Biochemist: The chemical problem is to hold an exposed strand and the helix beside it, where backbone hydrogen-bonding groups, greasy side chains and positive charges all need partners. The target is an HTH asnC-type domain-containing protein, and the design is a 72-residue minibinder.

Target: MSLGPFDRALLDAVQRDASTSQIDLGVQVNLSSAAVNRRLKKLTQDGVIQRTVAQVDPLALGYTLTVITEVEVENERLDLLDAMKRTFMACPQVQQCYYVAGACDFVLIMLVRDMAQYTQLTRELFFQSNNVKRFKTLVSMSNVKTGLQERRQPFMPQHGQASPRSCLEPRGELEQLGVEMLDGVPVVLVVSPFGGGVFEVVQ

Starting binder: PNYGIEGYEIDTTRLEDGYNVVLTVYYYDADDPDAPLESDSIEEVFPTADQVRDFTLRVGPIMQAMLDEHNS

A model of the two together, with the target as the first chain:
Amino acid sequence: MSLGPFDRALLDAVQRDASTSQIDLGVQVNLSSAAVNRRLKKLTQDGVIQRTVAQVDPLALGYTLTVITEVEVENERLDLLDAMKRTFMACPQVQQCYYVAGACDFVLIMLVRDMAQYTQLTRELFFQSNNVKRFKTLVSMSNVKTGLQERRQPFMPQHGQASPRSCLEPRGELEQLGVEMLDGVPVVLVVSPFGGGVFEVVQ
Amino acid sequence: PNYGIEGYEIDTTRLEDGYNVVLTVYYYDADDPDAPLESDSIEEVFPTADQVRDFTLRVGPIMQAMLDEHNS
């Protein structure tokens, strides 16, 4: 899929502020409002624009803890890995899940109310699985600037990936938390995959 | 000294007859934010997953004791 300069300018503008009117977008990018409408519809239909969601403060909803969990498997058989992926995808507290190369096989980004909730989830996610050899739980005691505190920067994962969509559409009470592109505010997360991770707090 | 807890990790490894658990606590120097992080670790083996989860629930007080010692 090839994006022209007008499409790129529109995508930049909507990532900064999705509430900008199509008239104002047209002024910003030198298009008529009709051309803006047509281009945005096509970008959405083509899957370049995946979704628009509200940013919600997780603390206001009682979610106080972000946990990074690195998981090492016993057996890399595809059917076992697929079963694990389904388990992680089904857990609303798992906001992101990455299948990675390196010292571990999965990296989970989890949002939980407290360590008691996390500990309860470890039964279903890690201990009941016969395929989890090792998991490492990385917890910061201080809240850092993340996508969870401010959603104003257009640096979020680019369009076209279903996995980010799954992480951005939690069910039930977590749908209000959706992890999404922030307009205008950078969120920086620094995680050591090996040495007992370090969250980079940006106040 | 004026250290705080930057973060922690709990490394749980399945063994043949139990679980090895390592708690590592990372400290920041509140008086020198550019200083490298310092750390302490404790390690224990538990026979059951329930005991690992019980330990995980108790890490708050354990880390506070570790921090108090690090600041002494």

Structural biologist: Every structure here is modeled, and every verdict on binding is a prediction drawn from the modeled interface. At the start, the binder's first strand pairs with the target's strand around Phe135 and Thr137, while its helix rests against target Thr119, Arg123 and Phe127. Each variant is built on, and compared with, the incumbent, the best design so far.

Biochemist: What do Glu9 to Gly and Arg53 to Tyr do together?

Structural biologist: The predicted effect is negative. Glu9 had a salt bridge with target Lys136, and Arg53 lay against target Thr119, Arg123 and Phe127. The variant has no reliable placement. Glycine may loosen the strand, but either substitution could be responsible.

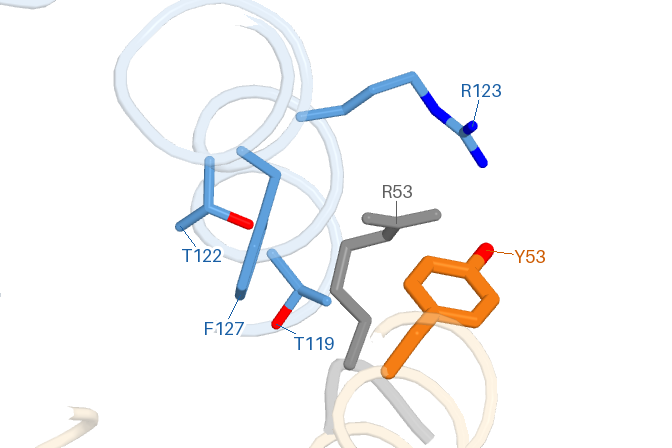
Arg53 to Tyr near target Thr119, Arg123 and Phe127, with the old side chain gray, the new one orange and the target blue. These views use one predicted model apiece and draw its polar contacts as dashes; the text counts only contacts that most of the models share.

Biochemist: And Glu9 to Gln with Ala49 to Met?

Structural biologist: That is expected to be a much weaker binder. Glutamine removes the charge facing target Lys136, and methionine adds bulk where the helix's Ala49 touched target Phe127. Crowding is plausible, though no dependable pose emerges to show it.

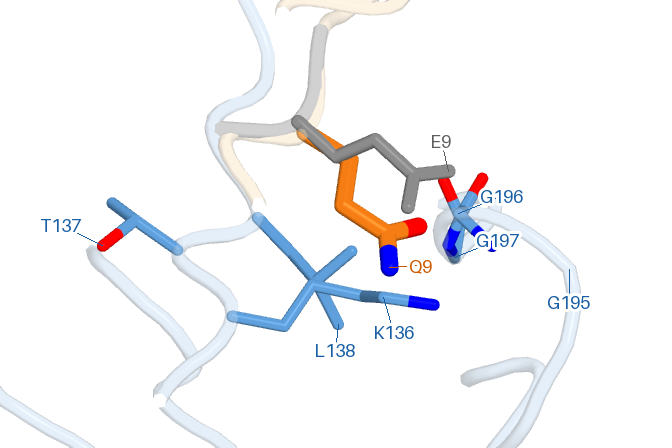
Glu9 to Gln beside target Lys136, Thr137 and Leu138.

Biochemist: How about Arg14 to Phe alone?

Structural biologist: It is predicted to be harmful. Arg14, on the first strand, donated hydrogen bonds to the backbone of target Ser129 and Val132. A phenyl ring cannot, which may explain why the placement becomes uncertain.

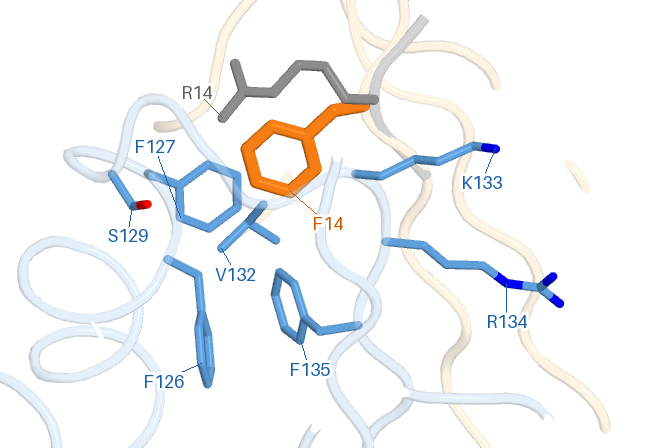
Arg14 to Phe near target Ser129, Val132 and Lys133.

Biochemist: Suppose we pair Arg14 to Glu with Tyr19 to Leu?

Structural biologist: The predicted effect is neutral, and the incumbent stays. Arg14's hydrogen bonds vanish, as does the contact of second-strand Tyr19 with target Phe127. Neither replacement touches the target consistently, and the binder docks differently, so this says little about the original site.

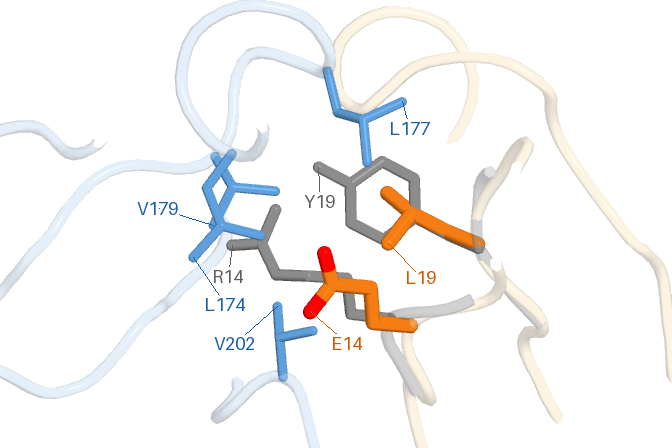
Arg14 to Glu and Tyr19 to Leu, with target Leu174, Leu177, Val179 and Val202.

Biochemist: What about Ile5 to Arg?

Structural biologist: It is predicted to be helpful and becomes the incumbent. Ile5, early in the first strand, only grazed target Met141, and arginine finds no lasting partner. The pose shifts, but the contacts don't explain the gain.

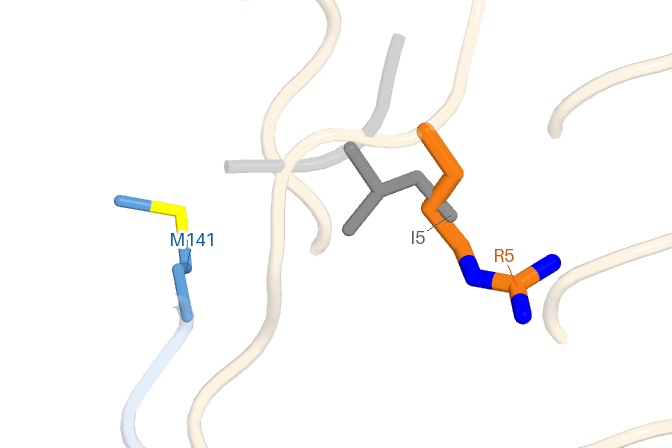
Ile5 to Arg near target Met141.

Biochemist: How do Gly7 to Asp and Arg53 to Met fare?

Structural biologist: We expect a stronger binder, and both carry forward. Asp7 rests against target Met141, which glycine hardly reached, and binder Tyr8 gains a backbone hydrogen bond with target Val139. Met53 keeps arginine's contacts and adds target Gln120, without holding a positive charge beside target Arg123. Relieved repulsion and longer strand pairing could each contribute.

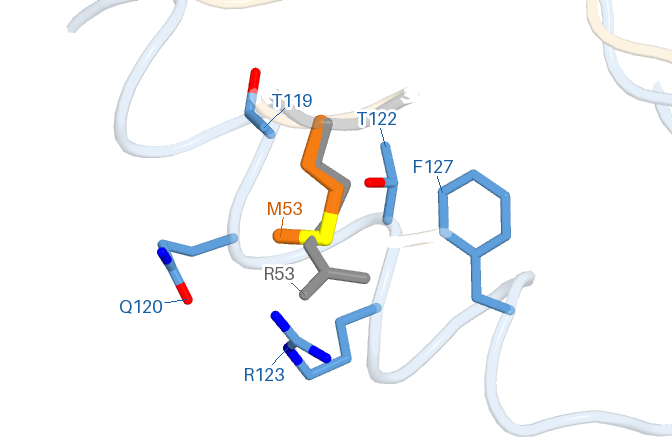
Arg53 to Met among target Thr119, Gln120, Arg123 and Phe127.

Biochemist: And Ile10 to Asp with Leu57 to His?

Structural biologist: The pair is predicted to be strongly deleterious. Asp10 retains the backbone hydrogen bond with target Thr137, but His57 merely brushes target Ala116 and Thr119, where leucine nestled, and the binder sits differently. Aspartate suits strands poorly and histidine is more polar than leucine, so either may be at fault.

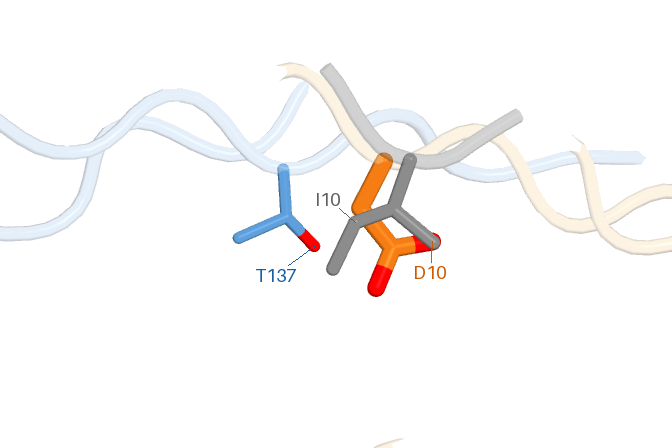
Ile10 to Asp beside target Thr137.

Biochemist: What comes of Glu9 to Leu plus Thr12 to Tyr?

Structural biologist: Their predicted effect is negative. Leu9 still touches target Lys136 and Leu138, without the salt bridge. Tyr12 keeps threonine's hold on target Phe135 but loses target Phe127. As the pose shifts, binder Thr13 leaves target Arg134 and Met53 leaves target Gln120. The ring may be too large, though its effect isn't isolated.

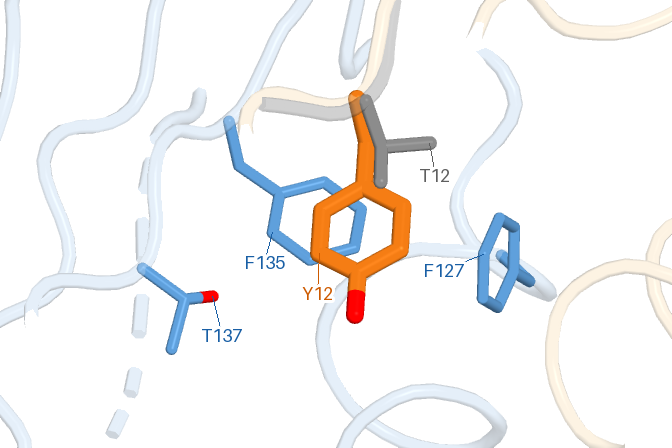
Thr12 to Tyr near target Phe127, Phe135 and Thr137.

Biochemist: And Thr12 to Ile by itself?

Structural biologist: This is predicted to be beneficial, making it the new incumbent. Like threonine, isoleucine touches target Phe127 and Phe135 and bonds to the latter's backbone. It keeps the strand-friendly branching while replacing a hydroxyl with hydrocarbon, probably a better match for aromatic neighbors. In the shifted pose, the helix's Thr56 hydrogen-bonds to target Thr119, and Val59 meets target Met115.

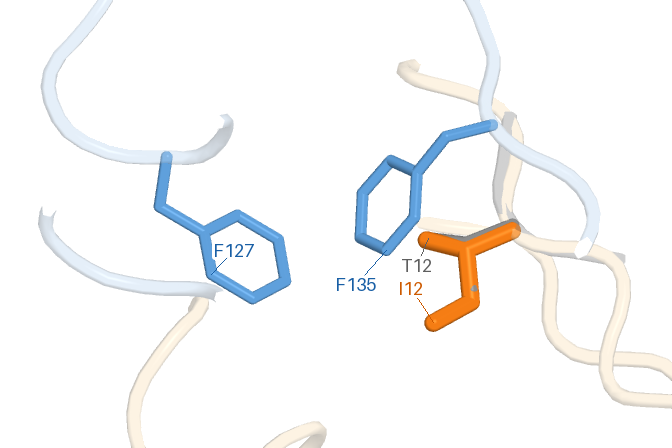
Thr12 to Ile beside target Phe127 and Phe135.

Biochemist: What does Glu9 to Tyr do?

Structural biologist: It is predicted to be harmless but no improvement, so glutamate stays. Tyrosine lies against target Lys136 and Leu138 with no salt bridge. That charge pair therefore looks dispensable, at least when a ring covers the same surface.

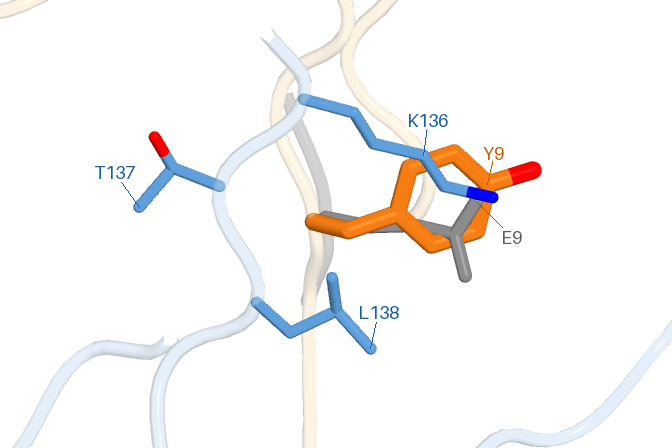
Glu9 to Tyr beside target Lys136, Thr137 and Leu138.

Biochemist: How about Asp7 to Ser with Tyr8 to Phe?

Structural biologist: The predicted effect is positive, and both join the incumbent. Asp7 by now only skimmed target Val139 and Met141, whereas serine hydrogen-bonds to the Val139 backbone and settles against Met141. Phe8 preserves tyrosine's packing and backbone bond with Val139 and also reaches target Met115. Shedding the hydroxyl plausibly suits that greasy spot, but the credit can't be divided.

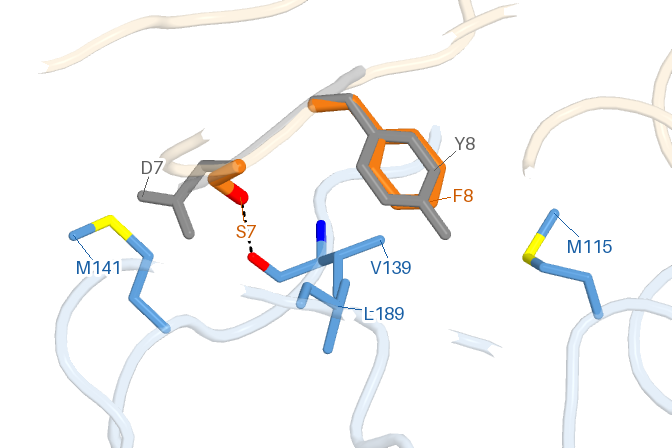
Asp7 to Ser and Tyr8 to Phe near target Met115, Val139 and Met141.

Biochemist: And Arg14 to Lys with Ala49 to Leu?

Structural biologist: A weaker binder is expected. Lysine keeps the contacts with target Lys133 but loses arginine's hydrogen bond to the target's Val132 backbone. Leu49 still touches target Phe127, yet binder Val52 no longer does, and Leu57 trades its backbone hydrogen bond with target Thr119 for packing. The added bulk may displace the helix, or the missing arginine may matter more.

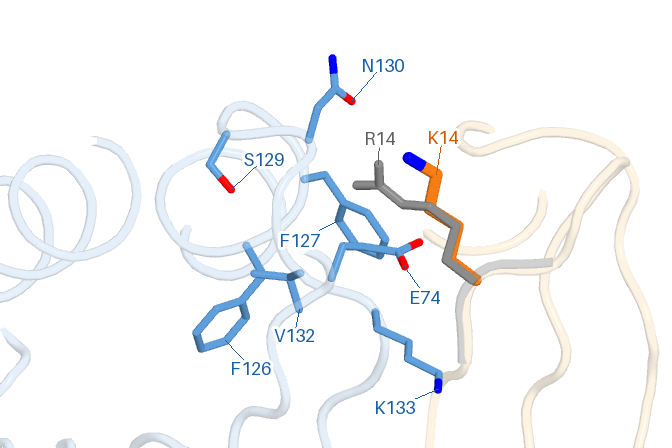
Arg14 to Lys near target Ser129, Val132 and Lys133.

Biochemist: What happens with Thr56 to Lys?

Structural biologist: It is predicted to be very harmful. Threonine hydrogen-bonded to target Thr119, and with lysine no trustworthy pose is found. A long, charged side chain probably fits badly where the helices meet.

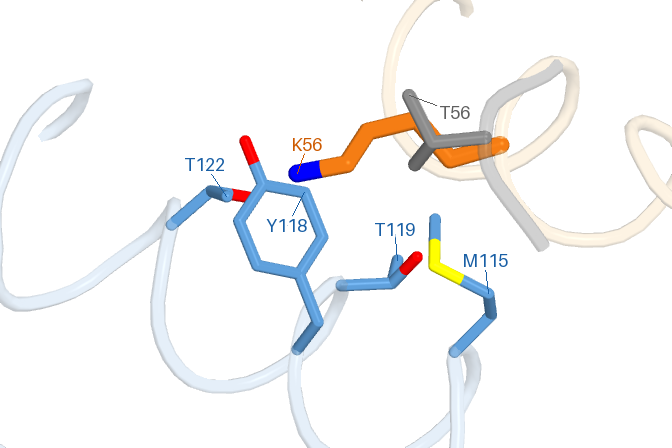
Thr56 to Lys near target Met115, Tyr118, Thr119 and Thr122.

Biochemist: And Ile10 to Val?

Structural biologist: That is predicted to be neutral, so isoleucine remains. The pose shifts, but the backbone hydrogen bond to target Thr137 persists. Both residues favor strands, which may be what this position needs.

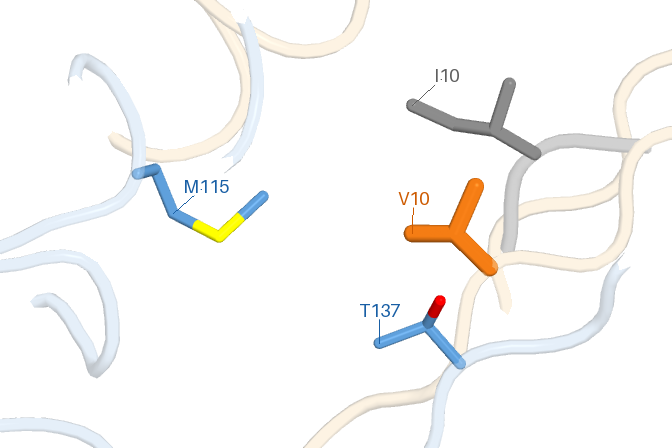
Ile10 to Val near target Met115 and Thr137.

Biochemist: What about Glu6 to Gln with Tyr19 to Asn?

Structural biologist: Together they are predicted to be deleterious. Gln6 gives up glutamate's contact with target Met141, and Asn19 scarcely reaches target Phe127, which tyrosine lay against. The binder shifts, bringing Arg14 to target Phe126 and Phe127 but costing Leu57 its bond to target Thr119 and Val59 its contact with target Met115. Thinner packing may explain it, though either substitution could be the cause.

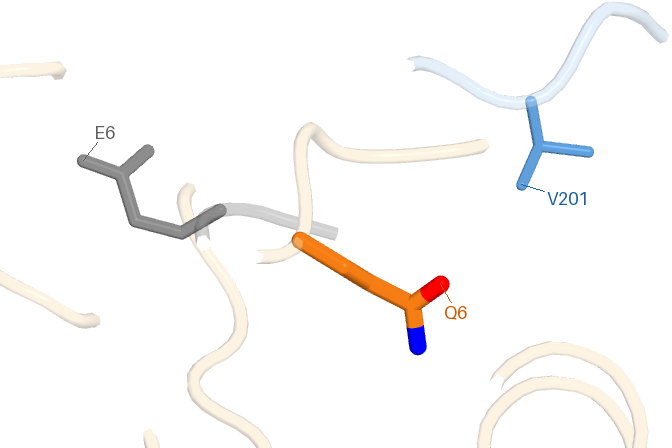
Glu6 to Gln with target Val201.

Biochemist: Which design comes out best overall?

Structural biologist: The one carrying Ile5 to Arg, Gly7 to Ser, Tyr8 to Phe, Thr12 to Ile and Arg53 to Met. It is expected to be a much stronger binder than the start, and its interface is modeled with confidence.

Final binder: PNYGRESFEIDITRLEDGYNVVLTVYYYDADDPDAPLESDSIEEVFPTADQVMDFTLRVGPIMQAMLDEHNS

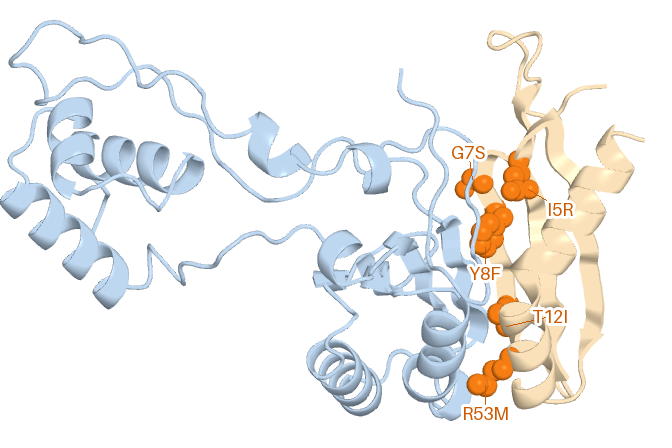
The whole final complex, with the target pale blue, the binder pale orange and side chains that differ from the start as orange spheres.

Biochemist: So what does this target want?

Structural biologist: The predictions favor a strand paired through binder positions 8, 10, 12 and 14 with target Val139, Thr137, Phe135 and Lys133. Position 12 suits a branched hydrophobe against target Phe127 and Phe135, and position 10 takes isoleucine or valine. Ser7 and Phe8 are favored jointly, supplying a small hydrogen-bond donor and a nonpolar ring. Arg14 reaches the target's loop backbone, and Asp11 pairs with target Arg134, while position 9 accepts glutamate or tyrosine.

Around target Phe127, the favored design has an aromatic Tyr19, a small Ala49, a nonpolar Val52 and an uncharged Met53. Thr56 hydrogen-bonds to target Thr119, with hydrophobic Leu57 and Val59 alongside.

The clearest things to avoid are lysine at 56 and phenylalanine at 14. Bulk at 49, tyrosine at 12, aspartate at 10, histidine at 57 and asparagine at 19 are also disfavored, but only on the evidence of paired substitutions.